Side-chain replacements in an antibody Fv against an MmcQ/YjbR family protein

The target was an MmcQ/YjbR family DNA-binding protein from Actinocatenispora. The modelled site spanned loops, strands and helices, mixing many acidic residues with some arginines and patches of nonpolar surface.

Target sequence: MAGATFEQVRGIALGLPGAEEVSTWGTETVFQVGGKMFAVAAPDEPHATVKSTPDEQASLVARDPDTYAVAPTTGRFGWVRVELARVDPAALRALLVAAWRAAAPRRLTTGYDTEPT

Starting Fv: VH: QVQLVQSGAEVKKPGASVKVSCKASGYTFTSYVMHWVRQAPGQGLEWMGRINPRNVITKYAPRLQDRVTMTRDTSTSTVYMELSSLRSEDTAVYYCARNERFIRSMAYWGQGTTVTVSS VL: DVVMTQSPLSLPVTLGQPASISCKSSQSVEFSGLINELNWFQQRPGQSPRRLIYEASLRSSGVPDRFSGSGSGTDFTLKISRVEAEDVGVYYCMQDTIYPYTFGQGTRLEIK

In silico complex, binder last:
Amino acid sequence: MAGATFEQVRGIALGLPGAEEVSTWGTETVFQVGGKMFAVAAPDEPHATVKSTPDEQASLVARDPDTYAVAPTTGRFGWVRVELARVDPAALRALLVAAWRAAAPRRLTTGYDTEPT
Amino acid sequence: QVQLVQSGAEVKKPGASVKVSCKASGYTFTSYVMHWVRQAPGQGLEWMGRINPRNVITKYAPRLQDRVTMTRDTSTSTVYMELSSLRSEDTAVYYCARNERFIRSMAYWGQGTTVTVSS
Amino acid sequence: DVVMTQSPLSLPVTLGQPASISCKSSQSVEFSGLINELNWFQQRPGQSPRRLIYEASLRSSGVPDRFSGSGSGTDFTLKISRVEAEDVGVYYCMQDTIYPYTFGQGTRLEIK
Repeated sequence: MAGATFEQVRGIALGLPGAEEVSTWGTETVFQVGGKMFAVAAPDEPHATVKSTPDEQASLVARDPDTYAVAPTTGRFGWVRVELARVDPAALRALLVAAWRAAAPRRLTTGYDTEPT
Repeated sequence: QVQLVQSGAEVKKPGASVKVSCKASGYTFTSYVMHWVRQAPGQGLEWMGRINPRNVITKYAPRLQDRVTMTRDTSTSTVYMELSSLRSEDTAVYYCARNERFIRSMAYWGQGTTVTVSS
Repeated sequence: DVVMTQSPLSLPVTLGQPASISCKSSQSVEFSGLINELNWFQQRPGQSPRRLIYEASLRSSGVPDRFSGSGSGTDFTLKISRVEAEDVGVYYCMQDTIYPYTFGQGTRLEIK
């Protein structure tokens, strides 16, 4: 069974152009770009919360409810809770890139999209 | 079915240590965080700390961090809370409590362990 | 530390009547406008605490619908629409947004 770690979340998020981390109230690490949050995690938490869309959130939960969930109070904003012990690392990367893209200024996303991997 | 079964009552003298166990069953032990909460006689609830048994990362209440240690044994699905340099004000019922999948909040509680500290 | 202040601390209620318990935090416990990590627990005499409400307003499985939670930011309320004899006990609010996690001082509900 696949799985990921907080350090993988952090490494992926901070590797994205303009991404930065901020601690909030001493409990969570917030990943943001241009002042907009796109993911939240903590080393001692079993899940991460990643910005998505309501449609993608619904699709993820329907396909794999053991790995993905909606937070009822944040569901209208499309955020997804991800069980790190179960998530495929490639899927996690794809989610974090998509979250960053939704939050980032266009100049950063344009440069990222045209850069060779 | 989720069960959290704690070790039995303890009587200790001031200055000693106590180690309380919480044996989990009915779920994947390493997938959930375990908290410890205590309650002095006639008093309210006090959060002591938590452990993520997958990576053993802990977070302790600052007022207790110099005296509390939380550990786990995955082979027995058991979490331990050790409190050292006991004082009479540490007399309390000690509870373990587990979160829910995707939810931080403490959903499942052990039966409690009474620790009495008296000279 | 975030101080959680409950009122009233003692709540005598006539059987069948509504009850309301307030919980106020010394700072917002709403995570960046996204998540309210405010919980309500019930402790019946001689028992372990039982979660009633999580994320301010969501009822735990098996909790009767006469219990409801509401509020955001710093002001939260637990309501019982019709108090029953089995509701006797102490009620605690608890925030797990801001380290260290903290409980209110408790509200003792009694039938008068």

All structures, and all judgments of whether a replacement strengthened or weakened binding, were computed rather than measured. Antibody residues carry H: or L: for the heavy or light chain and are numbered sequentially along each chain, while target residues have no prefix. Each trial was compared with the parent sequence, meaning the best design up to that point.

Trial 1 combined L:E37R in CDR-L1 with L:I98Q in CDR-L3. The glutamate had formed a salt bridge with R81, and the isoleucine had rested against W25. Computed binding went up sharply, and both replacements entered the parent sequence. L:R37 made a hydrogen bond to T27 and a salt bridge with E28, while L:Q98 only grazed that loop. Elsewhere, H:R104 gained packing against T27 and E28, and H:K59 lost its salt bridge with D44. A positive charge near E28 plausibly helped, although neither replacement was tested alone.

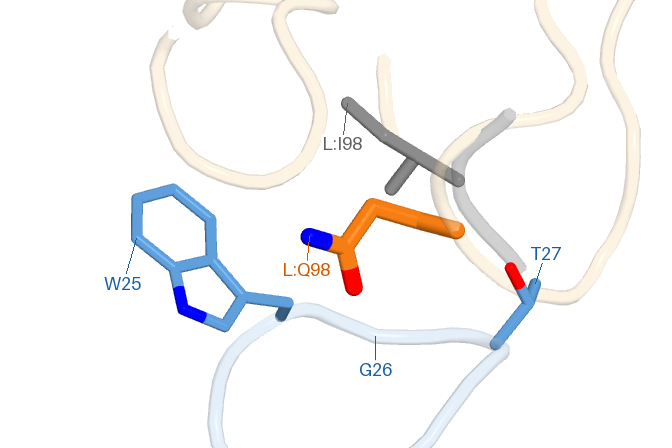
L:I98Q is shown with the old side chain in gray, the new one in orange and target residues W25, G26 and T27 in blue. Dashes in these pictures mark polar contacts in a single prediction; the discussion ignores those that don't recur across predictions.

Trial 2 paired the framework replacement L:Y54M with L:E55Q in CDR-L2. Both old residues lay against P72, and the glutamate also had hydrogen bonds to T73 and a salt bridge with R81. The variant greatly underperformed in silico and was dropped. It could not be placed reliably on the target, so its contacts were unknown. Losing either the ring beside the proline or the negative charge may have been responsible.

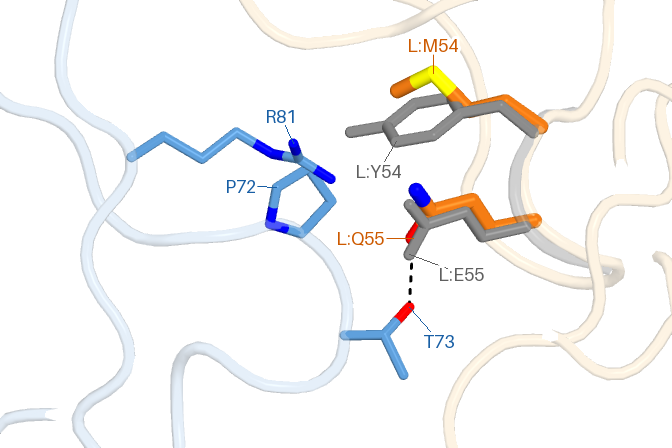
L:E55Q and L:Y54M are shown with P72, T73 and R81.

Trial 3 introduced H:N52R in CDR-H2 and H:R104D in CDR-H3. The asparagine had brushed the loop from P43 to P46, while the arginine had a hydrogen bond to T27 and salt bridges with E28 and E45. Computed binding went down steeply. The Fv sat differently, with H:R52 against T27 and H:D104 against W25. An aspartate would probably be repelled by the glutamates that had held the arginine, though the bulkier H:R52 could also have contributed.

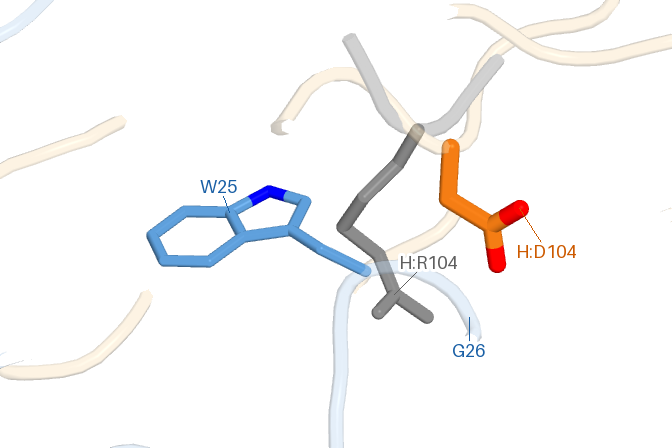
H:R104D is shown near W25 and G26, with the parent Fv laid onto the variant's pose.

Trial 4 made the single replacement H:F102Y in CDR-H3. The phenylalanine had packed against A69, R81 and E83, with its backbone hydrogen-bonded to R81. The variant was predicted to bind far more weakly, and no dependable model of the complex emerged. Tyrosine adds only a hydroxyl, which suggested that this spot lacked either room or a partner for a polar group at the ring's tip.

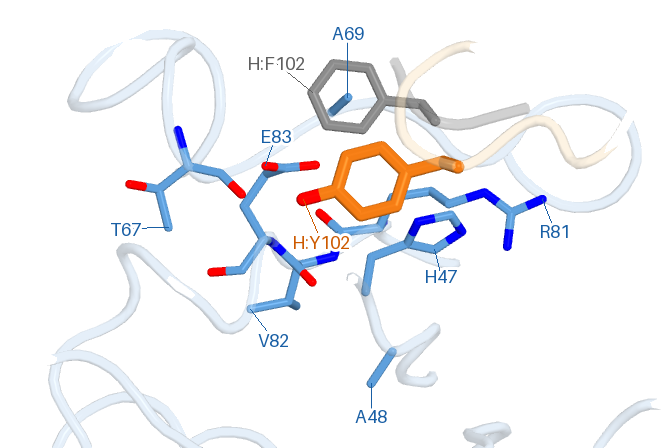
H:F102Y is laid onto the parent's pose, among target residues including H47, A69, R81 and E83.

Trial 5 tested H:R101Y in CDR-H3 with L:Y99F in CDR-L3. The arginine had leaned on D66 and hydrogen-bonded to its backbone, and the tyrosine had touched T27 and hydrogen-bonded to D44. Computed binding went far down, leaving the placement of the Fv uncertain. The pair removed a positive charge near one aspartate and a hydroxyl near another, and either loss could have mattered.

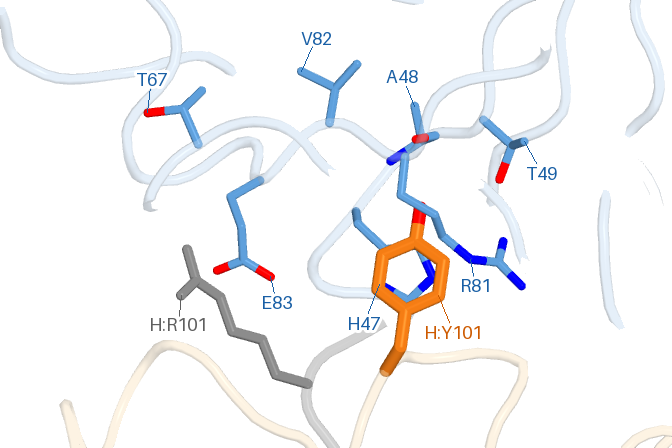
H:R101Y is laid onto the parent's pose, near H47, T67, R81 and E83.

Trial 6 made H:I103N in CDR-H3, where the isoleucine had only a glancing contact with P72. The variant underperformed in silico by a wide margin. It adopted another pose, in which H:N103 met W25 and G26 and hydrogen-bonded to the G26 backbone. The faint original contact did not explain so large a loss. Perhaps the nonpolar side chain supported the shape of its own loop.

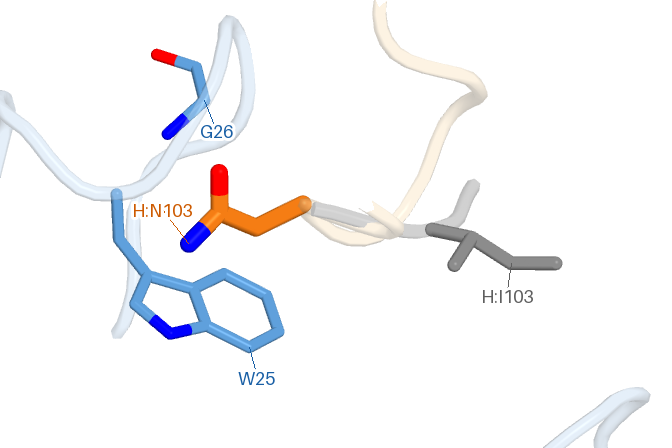
H:I103N is shown with W25 and G26, with the parent Fv laid onto the variant's pose.

Trial 7 joined H:R101P to L:S32A in CDR-L1. The arginine had engaged D66, and the serine had sat against W25 and M37. This design was predicted to bind much more weakly and gave no trustworthy pose. Proline removes the charge and restricts the backbone, which could have disturbed CDR-H3, but this trial alone could not separate the two replacements.

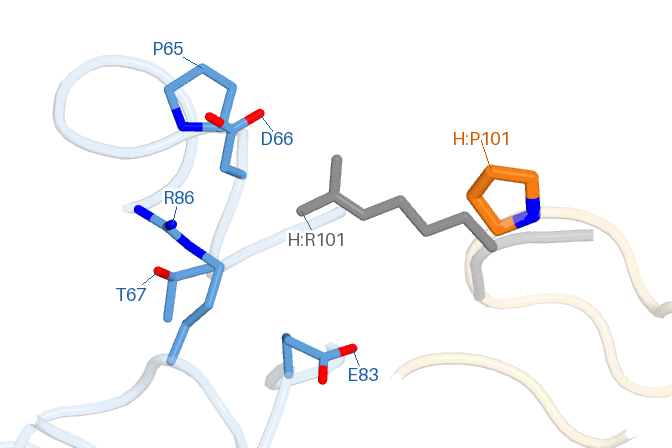
H:R101P is shown with P65, D66, T67, E83 and R86.

Trial 8 combined H:R50H in CDR-H2 with L:T97N in CDR-L3. The arginine had salt bridges with D44 and E45 and a hydrogen bond to the D44 backbone, while the threonine bonded to T27 through its own backbone. Computed binding went down heavily, and the new contacts could not be assigned. Histidine is shorter than arginine and mostly neutral, so it probably served the acidic loop poorly, though L:T97N may have shared the blame.

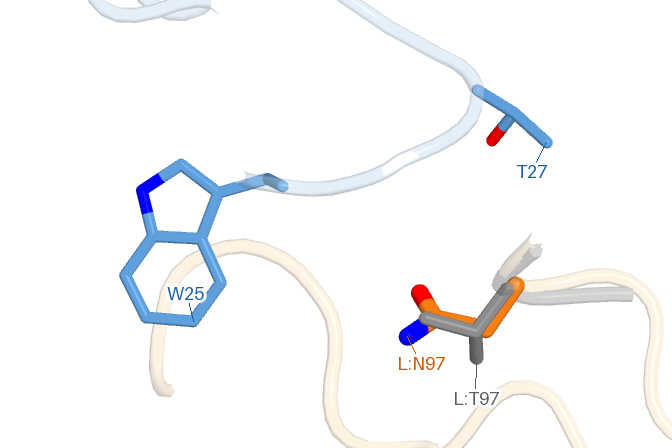
L:T97N is laid onto the parent's pose beside W25 and T27.

Trial 9 shortened two side chains with H:I57A in CDR-H2 and L:S32G. The isoleucine had covered P43 and D44, and the serine had touched W25 and M37. In silico, the pair underperformed badly. The Fv shifted to a pose where H:A57 had no lasting target contact and L:G32 made a backbone-to-backbone hydrogen bond with M37. Lost packing and the extra flexibility of glycine were both possible causes.

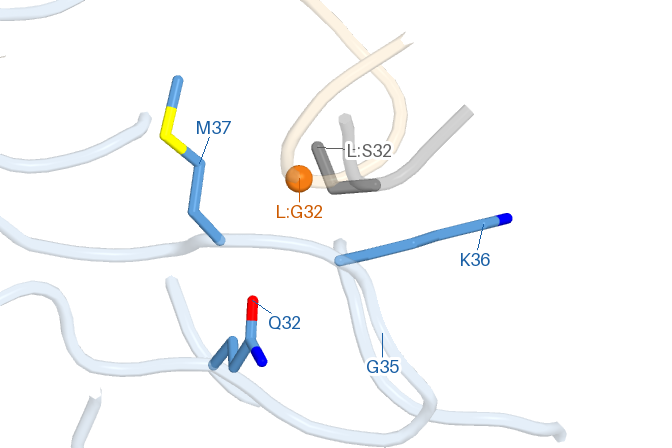
L:S32G is shown with target residues Q32, G35, K36 and M37, with the parent Fv laid onto the variant's pose.

Trial 10 tested H:K59A alone in CDR-H2. The lysine lay against D44, although their salt bridge had disappeared in trial 1. Much weaker binding was predicted, with no well-defined complex. Even without that bridge, the lysine's reach or its charge near the acidic loop apparently mattered.

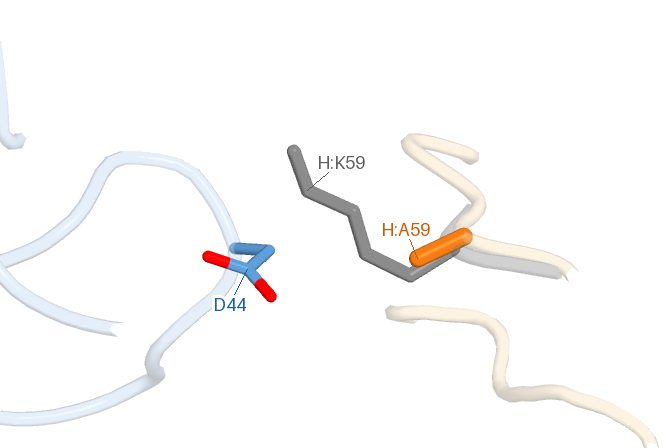
H:K59A is laid onto the parent's pose next to D44.

Trial 11 tested L:S32A alone, at the serine that touched W25 and M37. The variant outperformed the parent sequence in silico and took its place. Alanine kept the same neighbours, and a methyl group probably suited their nonpolar side chains better than serine's hydroxyl did. Elsewhere, H:R101 no longer sat close to the like-charged R86. The result also pointed to H:R101P as the source of the loss in trial 7, showing how one replacement can mask the benefit of another.

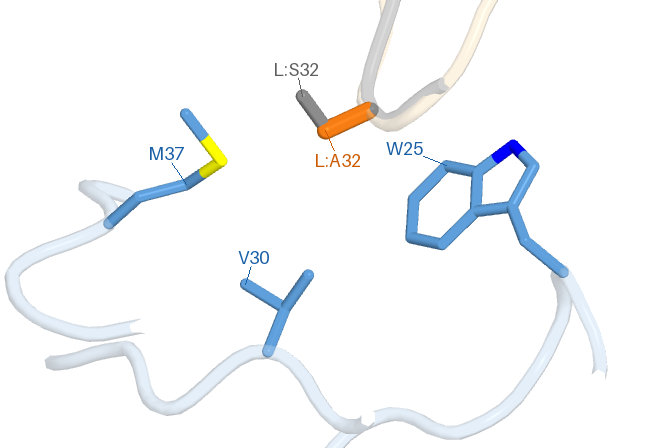
L:S32A is shown with W25, V30 and M37.

Trial 12 introduced H:F102L and L:T97L. In the updated parent sequence, the phenylalanine contacted H47, A69, R81 and E83, while the threonine touched W25 and bonded to T27 through its backbone. Computed binding went down a long way. Both leucines preserved the backbone hydrogen bonds, but H:L102 lost H47 and E83, and L:L97 lost W25. Thinner packing at either position was a likely cause. Together with trial 4, this suggested that the surface around A69 preferred a broad, wholly nonpolar ring.

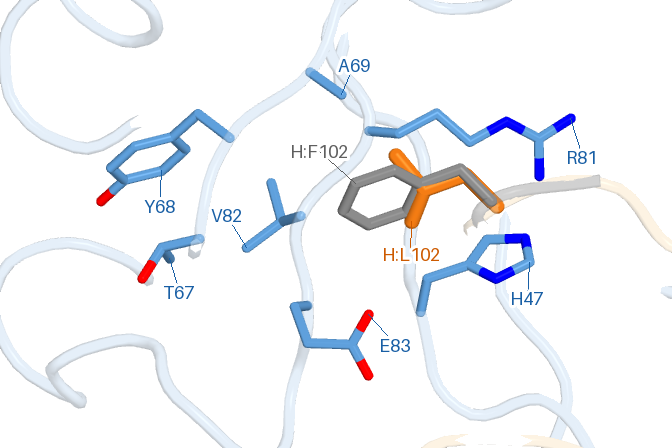
H:F102L is shown among target residues including H47, A69, R81 and E83.

Trial 13 paired H:I103Y with L:Y99R. The isoleucine had skimmed H47 and P72, and the tyrosine had packed against T27 while hydrogen-bonding to D44. The variant was predicted to bind far more weakly, and its position on the target was unresolved. A larger ring may have crowded CDR-H3, or arginine may have failed to reproduce the fit of L:Y99 despite a charge that complemented D44.

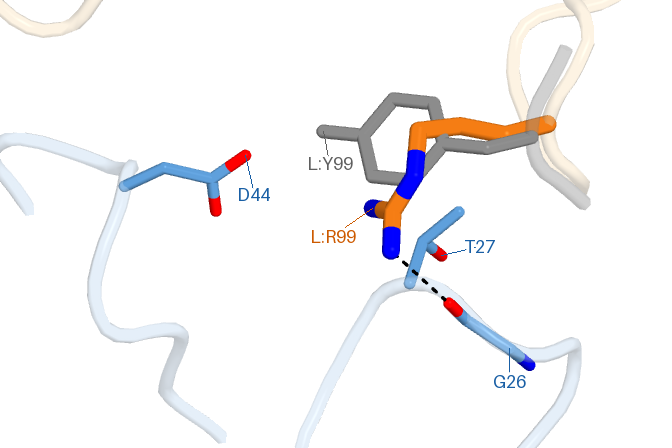
L:Y99R is shown with G26, T27 and D44.

Trial 14 changed adjacent CDR-L1 residues with L:F31H and L:A32L. The phenylalanine had nestled against W25, E28, V30 and V40, and the alanine against W25 and M37. The design strongly underperformed in silico. L:H31 exchanged that packing for a hydrogen bond to E28, and L:L32 contacted V40 instead of its former partners. H:R50 also lost its salt bridge with D44, and L:R37 came near the positive R81. A more polar ring, a bulkier neighbour or both seemed to fit this largely hydrophobic patch poorly.

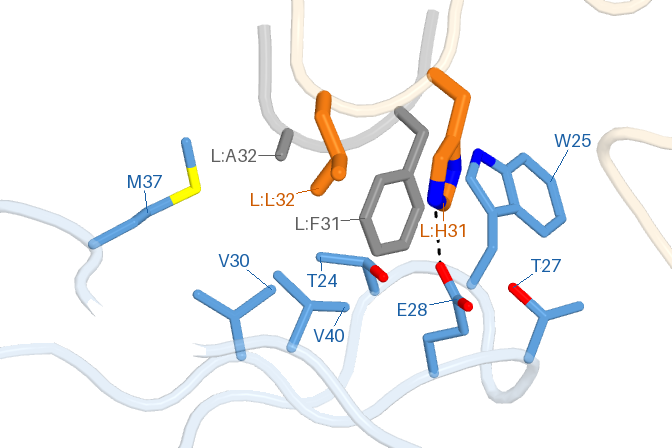
L:F31H and L:A32L are shown with target residues including W25, E28, V30, M37 and V40.

Trial 15 made H:K59N, at the lysine resting on D44. Computed binding went down markedly, and the model offered no reliable pose. Since both alanine and the polar asparagine fared poorly here, the position probably needed length, positive charge or both.

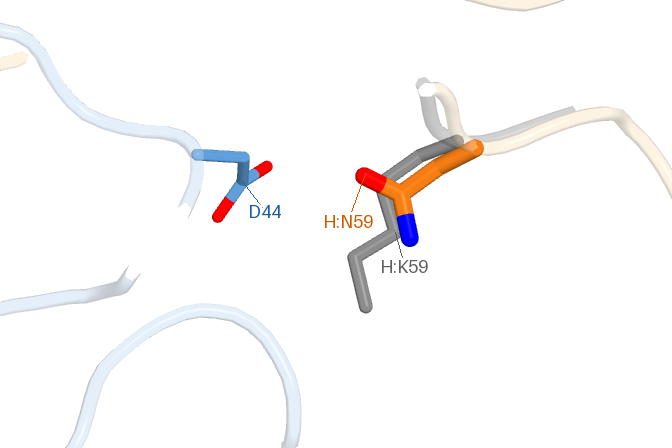
H:K59N is laid onto the parent's pose next to D44.

Trial 16 combined H:Y32S in CDR-H1 with L:E30L in CDR-L1. The tyrosine had no persistent target contact, and the glutamate's backbone had hydrogen-bonded to W25. The variant was predicted to bind more tightly, and both replacements were kept. H:S32 likewise made no regular contact, and L:L30 only brushed W25. Elsewhere, H:R101 gained a salt bridge with E83 while moving back near R86, and H:F102 gained T67, but some contacts were lost, including the salt bridge between L:E55 and R81. The local contacts did not explain the gain, though removing a negative charge facing an acidic target may have helped.

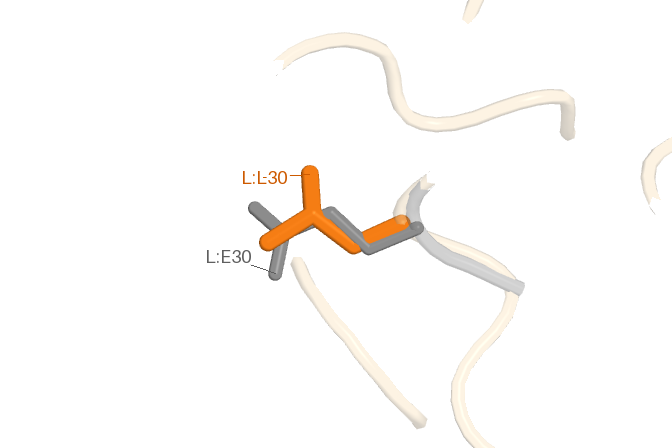
L:E30L is shown with no target residue close enough to be drawn.

The design from trial 16 was the best overall and was predicted to bind far more tightly than the starting Fv, with a confidently modelled interface. It carried H:Y32S, L:E30L, L:S32A, L:E37R and L:I98Q.

Final Fv: VH: QVQLVQSGAEVKKPGASVKVSCKASGYTFTSSVMHWVRQAPGQGLEWMGRINPRNVITKYAPRLQDRVTMTRDTSTSTVYMELSSLRSEDTAVYYCARNERFIRSMAYWGQGTTVTVSS VL: DVVMTQSPLSLPVTLGQPASISCKSSQSVLFAGLINRLNWFQQRPGQSPRRLIYEASLRSSGVPDRFSGSGSGTDFTLKISRVEAEDVGVYYCMQDTQYPYTFGQGTRLEIK

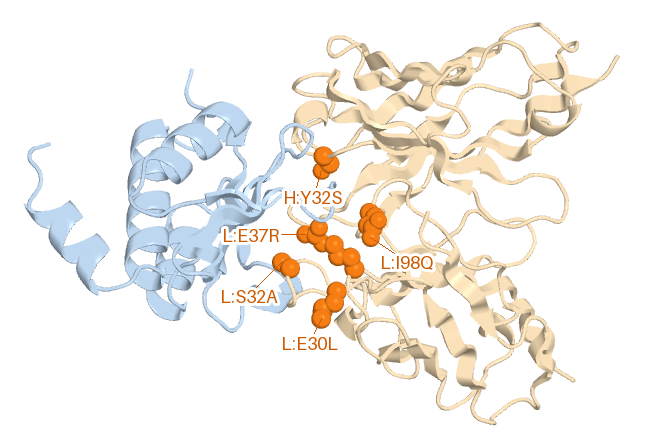
The whole final complex is shown with the target in pale blue, the Fv in pale orange and the side chains that differ from the start as orange spheres.

Against this target, the predictions favored long, positive side chains facing the acidic residues: H:R50 at D44 and E45, H:K59 at D44, H:R104 at E28 and E45, L:R37 at E28, and H:R101 at D66 and E83. They also favored close nonpolar fits, with phenylalanine at H:102 against A69 and R81, phenylalanine at L:31 against W25, V30 and V40, and a small alanine at L:32 beside M37. The best design retained L:Y54 and L:E55 around P72 and T73, the backbone bond from L:T97 to T27, and the hydrogen bond from L:Y99 to D44.

The clearest things to avoid, by these predictions, were a short neutral residue at H:59, proline at H:101, an added hydroxyl at H:102 and asparagine in place of the lightly contacting H:I103. An acid at H:104, histidine at H:50 or L:31, and glycine or leucine at L:32 also looked unfavorable, but less certainly, because each was tested only alongside another replacement.